Substitutions in a nanobody designed against an HTH araC/xylS-type domain-containing protein

The target was an HTH araC/xylS-type domain-containing protein from Opitutaceae bacterium TSB47.

Target sequence: MDAFDHVAALGHCLAARVLLVLAERHKPRTAAKRQLGDATLHRVTDYIEAHLGEKITLAMLAREARLSPNHFSVLFKATLGVTPEQYVLRARLLRAKALIETGSYTVNQVAYMTGFSDHSHLTVQFKRQFGVPPRAYLPRIRTT

Starting nanobody (numbered sequentially, not by an antibody scheme): EVQLVESGGGLVQAGGSLRLSCVASGIPLSELWLAWYRQPPGNERDWVATIDGIKKNYADSVKGRFTVSRDNAKNTLYLQMNSLEPEDTATYYCWDLMRHIWGQGTLVTVSS

Predicted starting complex, target first:
């Protein structure tokens, strides 16, 4: 229900209608932005996916968004409900899980392939995210 | 392919409660990173709540009234909405943050 319709019903006045029209016309378009636009969000998340094995800094992501680091952090969290750092970590863990499930790499190799500092860093974060250590996702050896 | 289907919307009086469901298919819920969004009539979609493992984050406008939860056995994300206000009127969506997949939405109308 529109609160202005309630006021108009009480007042039945041209002034109330004029105030509504002026308020809508005076909304600054930039002041109405409380989140990243879709194109900007895609640019940032595509960058993250393309660089998971490399260093990713807040400054790099903010540059992709064409925003200052502080402004980018605020808008990113308002858009997704998570920080850029949390998003990067989750993306790395999902990539790491997929690599482990191939059976083609050691956990240490996966850590370096997905931008973790070492095996222990990956293992701690992986267990927090998935409830089990990385080794639990290794395929069983099958005789065929 | 991953699919998300929301349900549980309807008409409710202010002060009432509603529980929304988002059923995922094609992948276990434990491997999804889902959030609830809502789109009020004539407005843009706004973030409502995110669940990441045991961590839950909420928009300021819903803190203390809404609770996100999940049931891995049913592959379902829930949004418990209490103390509903007319401002909560919107189509509610679940969204996969990593794959950028939306459900079809479920309409919640809160009457005064």
């Amino acid at each position: 229900m529109d609160a202005f319709d309630h006021v108009a019903a009480l007042g039945h006045c041209l002034a109330a209608r004029v105030l509504l029209v002026l308020a809508e016309r005076h909304k600054p378009r930039t002041a109405a932005k409380r989140q990243l636009g879709d194109a900007t969000l895609h640019r940032v998340t595509d960058y993250i996916e393309a660089h998971l094995g490399e260093k990713i800094t807040l400054a790099m992501l903010a540059r992709e968004a064409r925003l200052s680091p502080n402004h980018f952090s605020v808008l990113f969290k308002a858009t997704l409900g998570v920080t850029p750092e949390q998003y990067v970590l989750r993306a790395r863990l999902l990539r790491a899980k997929a690599l482990i499930e191939t059976g083609s790499y050691t956990v240490n190799q996966v850590a370096y392939m997905t931008g973790f500092s070492d095996h222990s860093h990956l293992t701690v974060q992986f267990k927090r995210q998935f409830g089990v250590p990385p080794r639990a996702y290794l395929p069983r050896i099958r005789t065929t | 392919e991953v699919q998300l289907v929301e349900s549980g919307g309807g008409l409710v009086q202010a002060g009432g409660s509603l529980r929304l469901s988002c059923v995922a298919s094609g992948i276990p819920l434990s491997e999804l990173w889902l959030a609830w969004y809502r789109q009020p009539p004539g407005n843009e979609r706004d973030w409502v709540a995110t669940i990441d493992g045991i961590k839950k984050n909420y928009a300021d406008s819903v803190k203390g009234r809404f609770t996100v939860s999940r049931d891995n056995a049913k592959n379902t994300l829930y949004l418990q909405m209490n103390s509903l206000e007319p401002e909560d009127t919107a189509t509610y969506y679940c969204w996969d943050l990593m794959r950028h997949i939306w459900g079809q939405g479920t309409l919640v109308t809160v009457s005064s």

All structures and binding outcomes described here were predicted by computation, and none was measured.

Step 1. The binder substitutions L32F and T50I were computed to be unfavorable. In CDR1, L32 had made a backbone hydrogen bond to target R90, whereas F32 found no consistent partner. In CDR2, I50 rested against target G81 but lacked the hydroxyl with which T50 had bonded to the target L80 backbone. Either lost bond could explain the decline, and the starting design remained the baseline.

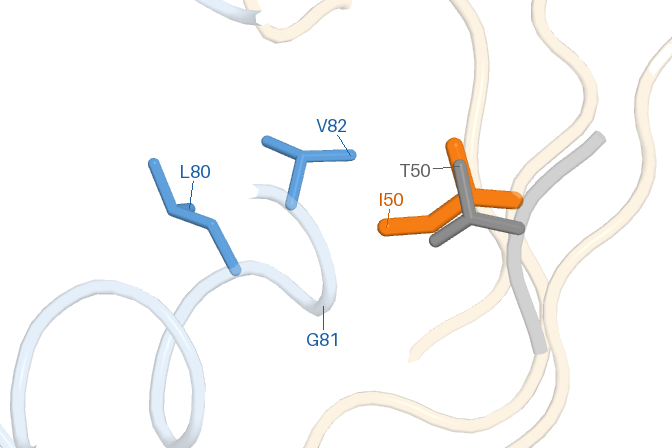
T50I beside target L80, G81 and V82, with the old side chain in gray, the new one in orange and target residues in blue. Dashes in these pictures mark polar contacts in a single prediction; the text goes by what most predictions agree on, which may be fewer bonds.

Step 2. With S30D, D52Y and K55D, predicted affinity increased. In CDR2, D52 gave up a salt bridge to target R90, but in a shifted pose Y52 lay against target V82, Q86, R90 and Q129 and hydrogen-bonded to the Q86 backbone. Binder positions 30 and 55 made little contact before or after, so the broad aromatic surface was the likeliest contributor, although it was not tested alone. All three substitutions entered the baseline.

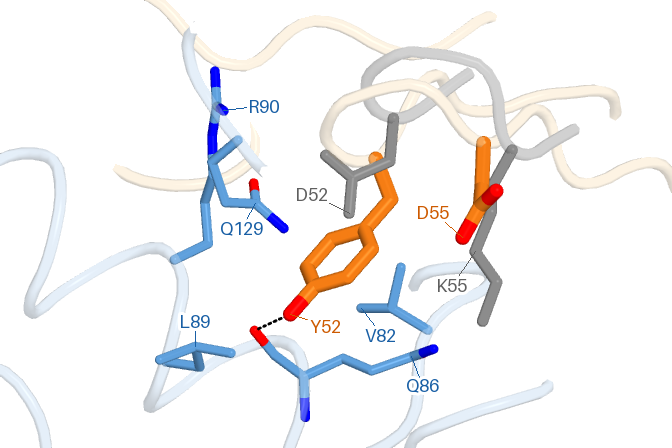
D52Y and K55D with target V82, Q86, R90 and Q129.

Step 3. T50D and I54G, both in CDR2, were predicted to destabilize the complex greatly and were discarded. T50 had bonded to the target L80 backbone, and I54 had grazed target R128. The variant could not be placed reliably, so its contacts offered no explanation. A carboxylate facing a backbone carbonyl, or a loop loosened by glycine, may have been responsible.

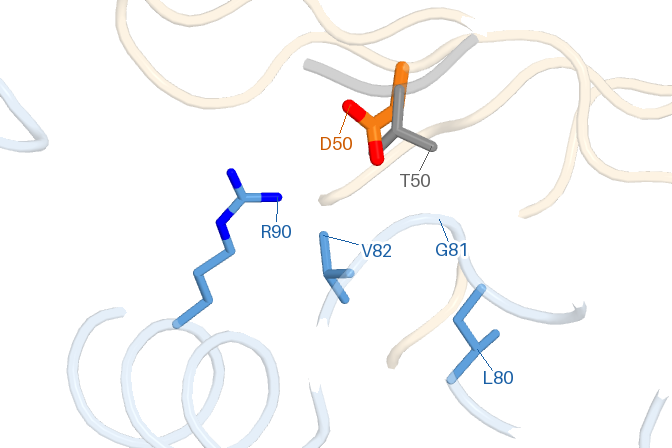
T50D with target L80, G81, V82 and R90.

Step 4. The variant carrying E31I, G53S and M98R was predicted to bind far worse than the baseline. I31 still touched target K97 but lost the salt bridge. S53 gained a bond to the target Q129 backbone, while neighboring Y52 lost its hold on target Q86. In CDR3, M98 had covered target Y87, A91 and L94; R98 kept only L94 and paired with target E49, close to the like charge of target R95. Charge may suit this largely nonpolar patch poorly. None of the substitutions was kept.

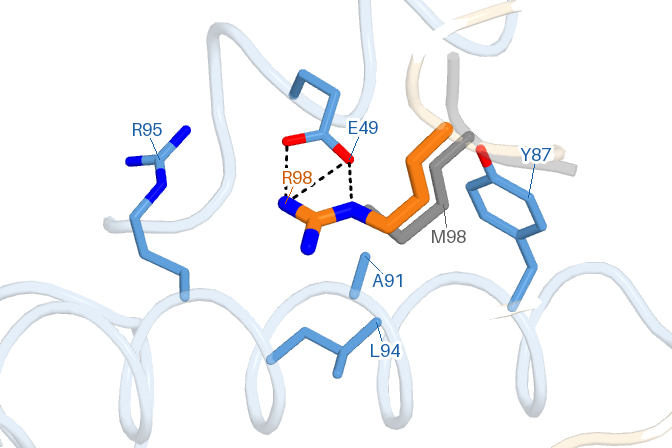
M98R with target E49, Y87, A91, L94 and R95.

Step 5. Predicted affinity decreased with Y52H and G53L, leaving the baseline unchanged. L53 reached target R128 and Q129, but the smaller, more polar H52 retained only packing against target Q86. The new leucine contacts apparently did not make up for those of the tyrosine.

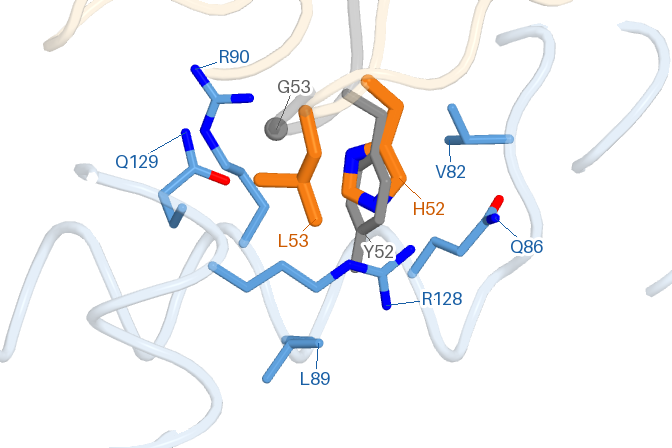
Y52H and G53L with target V82, Q86, R90, R128 and Q129.

Step 6. Y52F and L97V were predicted to stabilize the complex and were carried forward. The binder shifted, and F52 left target V82 and Q86 for L93, L94 and F130 while staying against R90 and Q129. Without a hydroxyl, the ring probably suited this hydrophobic site better. In CDR3, V97 packed against target Y87, replacing the L80 contact and backbone bond to Y87 made by L97. Binder I54 gained a backbone-to-backbone bond with target Q129, whereas binder E31, T50 and N57 lost polar contacts. Neither substitution was tested separately.

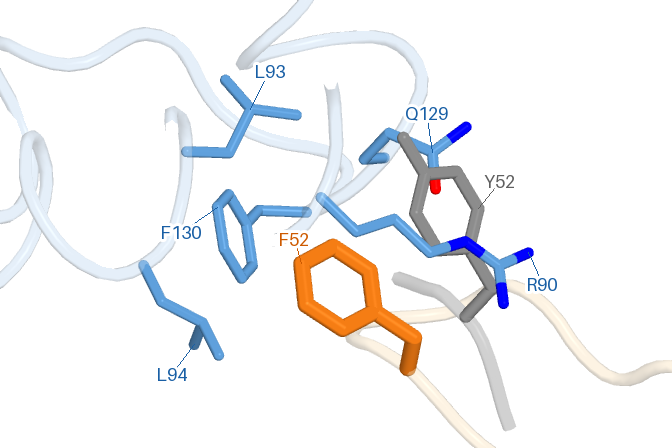
Y52F with target R90, L93, L94, Q129 and F130, the old binder superimposed on the new pose.

Step 7. W33Y with F52L was computed to be strongly unfavorable and was not retained. In CDR1, Y33 kept target Y87 and R90 but lost V82 and L94, which W33 had also reached. In the altered pose, L52 lay against target V82, Q86 and R90, away from L93 and F130, and binder D55 lost a salt bridge to target R90. The smaller side chains seemingly covered this surface less well.

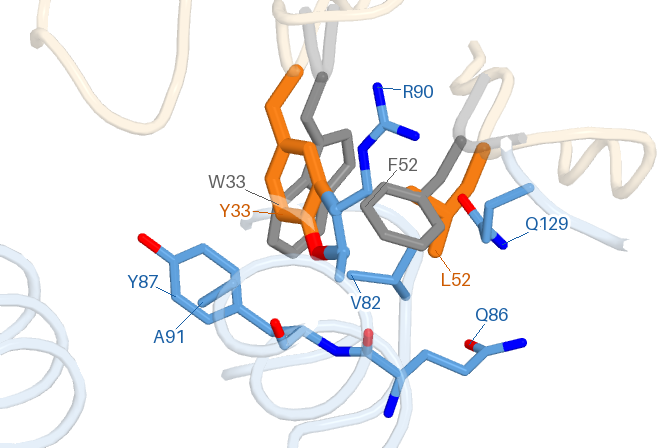
F52L and W33Y with target V82, Q86, Y87 and R90, the old binder superimposed on the new pose.

Step 8. E31D and V97Y gave a design that was predicted to bind better and became the baseline. As the pose adjusted, D31 formed a salt bridge with target K97, though it stayed near the like charge of target E101. Y97 spanned target L80 and Y87 and hydrogen-bonded to the L80 backbone. Binder D30 also engaged K97, and framework W47 bonded to the L80 backbone. Charge pairing, fuller packing and the new bonds may all have contributed.

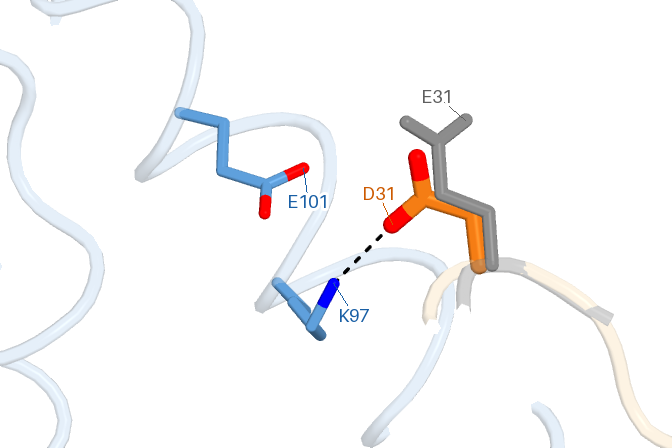
E31D with target K97 and E101.

Step 9. D30P and G53L left predicted affinity essentially unchanged, and the baseline was kept. P30 lost the salt bridge and backbone bond to target K97, while L53 packed against target Q129 and F130, which glycine had only brushed. Either the gains offset the losses, or the D30 contacts mattered little.

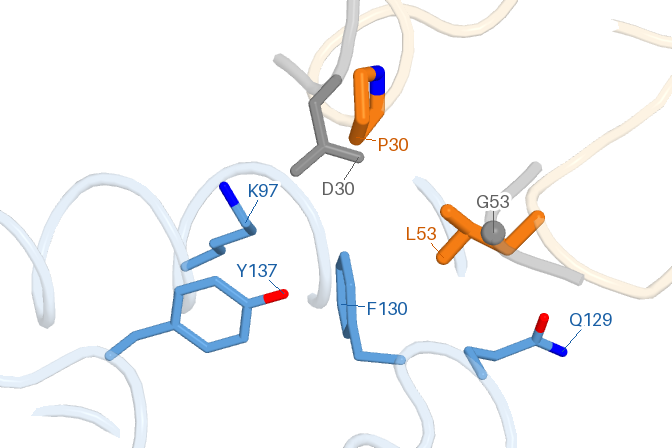
D30P and G53L with target K97, Q129, F130 and Y137.

Step 10. Predicted affinity decreased sharply with W33F, F52D and H100R, which were dropped. In a shifted pose, D52 paired with target R90 but abandoned L93, L94 and F130, and F33 lost target V82 and Y87. In CDR3, R100 gained a salt bridge to target D46 but gave up the histidine's packing on target L41 and T45 and its bond to H42. New salt bridges appeared to be a poor exchange for close packing.

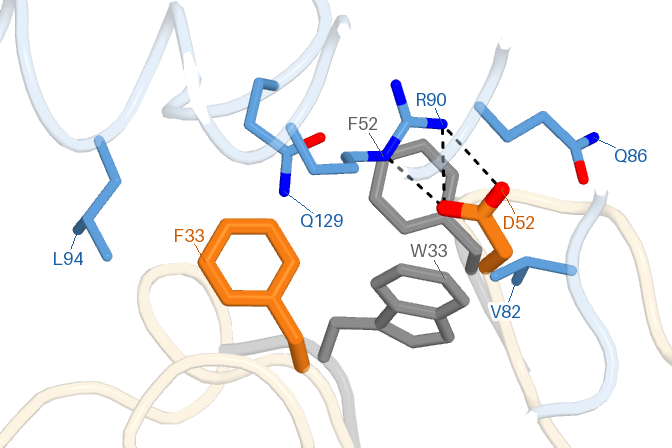
F52D and W33F with target V82, Q86, R90, L94 and Q129, the old binder superimposed on the new pose.

Step 11. F52Y and Y97F were predicted to destabilize the complex markedly, so the baseline stood. Y52 bonded to the target R90 backbone but no longer reached L93 or F130. F97 preserved the packing on target L80 and Y87 but could not bond to the L80 backbone, and binder W47 lost its bond there too. A hydroxyl may have been costly at position 52 in this pose, valuable at 97, or both.

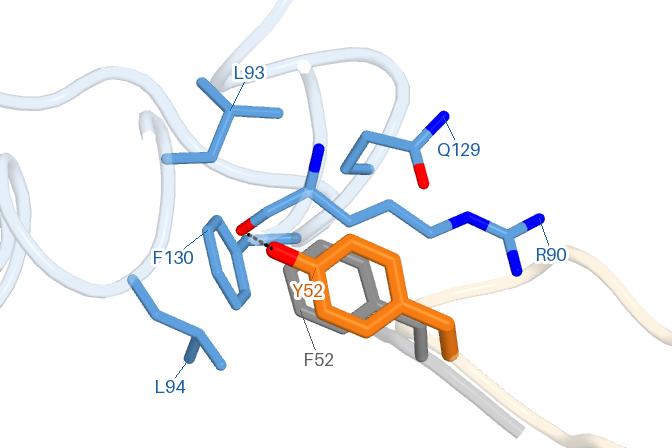
F52Y with target R90, L93, L94, Q129 and F130.

Step 12. The combination of D30W, W33F and G53N was computed to be highly unfavorable and was set aside. W30 exchanged polar contacts with target K97 for packing on F130, F33 again lost target V82 and Y87, and N53 made only marginal contact. The binder moved, and its F52 lost target L93. The result was consistent with a need for the larger ring of W33, although bulk at position 30 could also have mattered.

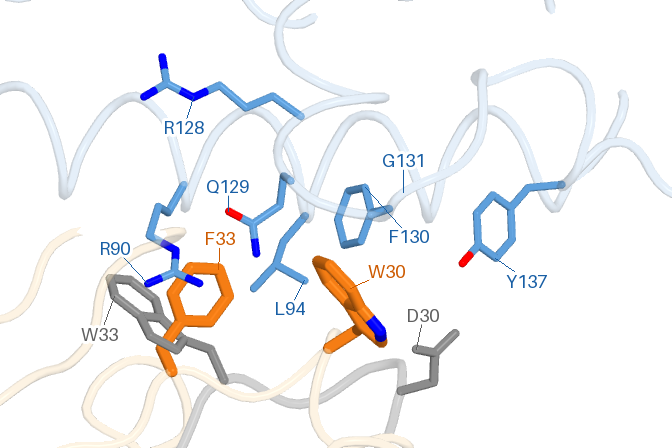
W33F and D30W with target R90, L94, Q129, F130 and Y137.

Step 13. With D30Y and Y97G, the nanobody was predicted to bind much worse, and neither was adopted. Y30 lost target K97 and only skimmed F130. Glycine removed the ring and hydroxyl that had engaged target L80 and Y87. Because the D30 contacts had been dispensable in step 9, the loss of Y97 was the more plausible cause.

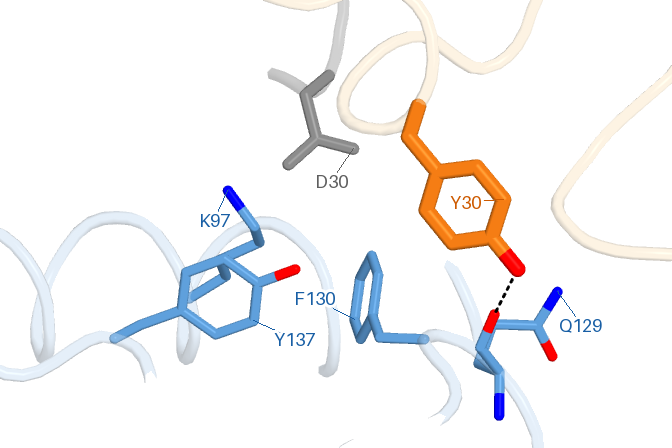
D30Y with target K97, Q129, F130 and Y137.

Step 14. D55L and W95L were computed to be unfavorable relative to the baseline, which was retained. L55 traded the salt bridge with target R90 for packing on Q129. In CDR3, L95 did not maintain the tryptophan's contact with target L80, presumably because it was too short. The pose also shifted, and either substitution could have been responsible.

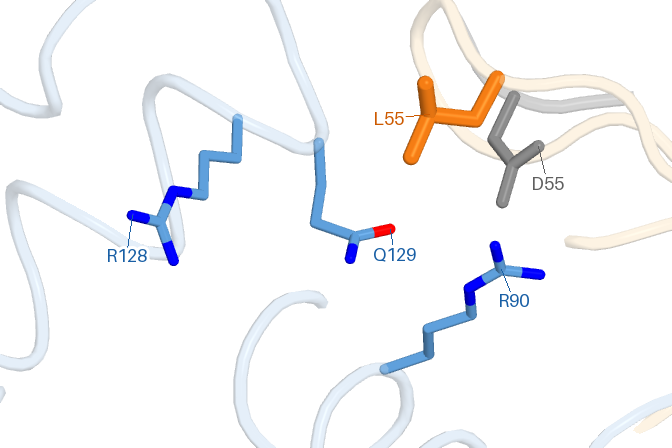
D55L with target R90, R128 and Q129.

Step 15. D30G, F52M and I54F were computed to be roughly neutral and were not carried forward. G30 lost the bonds to target K97, M52 touched only target Q86 and R90, and binder D55 and N57 lost their bonds to R90. F54, however, packed against target Q129, F130 and G131, where I54 had made a backbone bond to Q129. An aromatic ring at position 54 may have compensated for the one removed at 52.

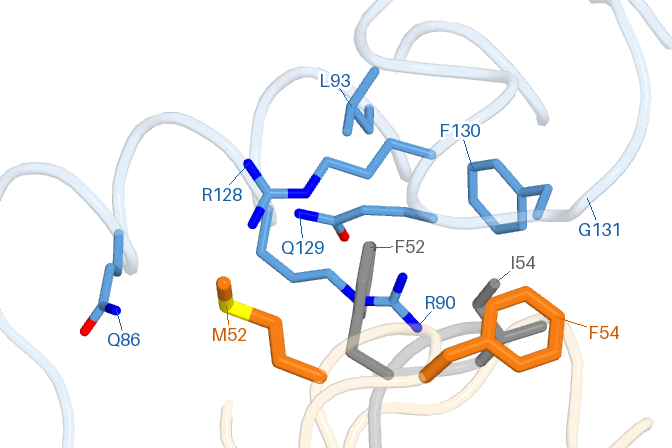
F52M and I54F with target Q86, R90, Q129, F130 and G131.

The best design was the baseline from step 8, which was predicted to bind far better than the starting nanobody and had a confidently modelled interface. Relative to the start, it carried S30D, E31D, D52F, K55D and L97Y.

Final sequence: EVQLVESGGGLVQAGGSLRLSCVASGIPLDDLWLAWYRQPPGNERDWVATIFGIDKNYADSVKGRFTVSRDNAKNTLYLQMNSLEPEDTATYYCWDYMRHIWGQGTLVTVSS

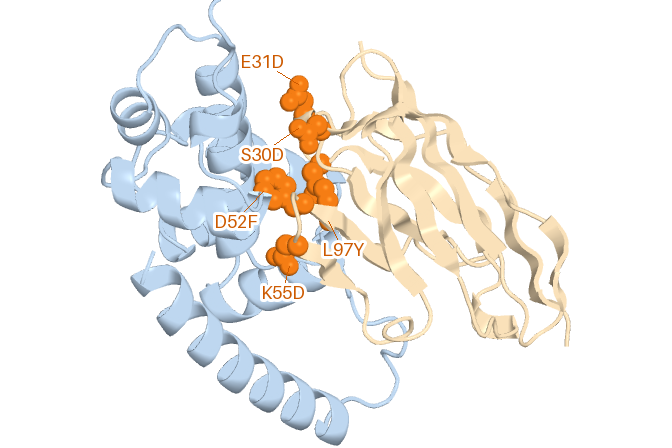
The final complex, with the target in pale blue, the binder in pale orange and side chains that differ from the start as orange spheres.

Overall, the predictions favored aromatic packing on two regions of the target. Around target R90, L93, L94 and F130, they favored phenylalanine at binder position 52, with W33 covering target V82, Y87 and R90. Around target L80, they favored binder W47, W95 and a tyrosine at 97 that could both pack and bond to the backbone. Nonpolar M98 on target Y87, A91 and L94, and H100 on target L41, H42 and T45, extended the interface. Aspartates at binder positions 30, 31 and 55 complemented target K97 and R90, although the salt bridges from 30 and 55 were lost without net predicted cost when packing was added elsewhere.

The predictions disfavored designs with smaller side chains at binder positions 33 or 95, bulky rings at 30, charge at 52, arginine at 98 or 100, or loss of the Y97 hydroxyl. Because every step combined substitutions, these preferences for individual positions remain inferences.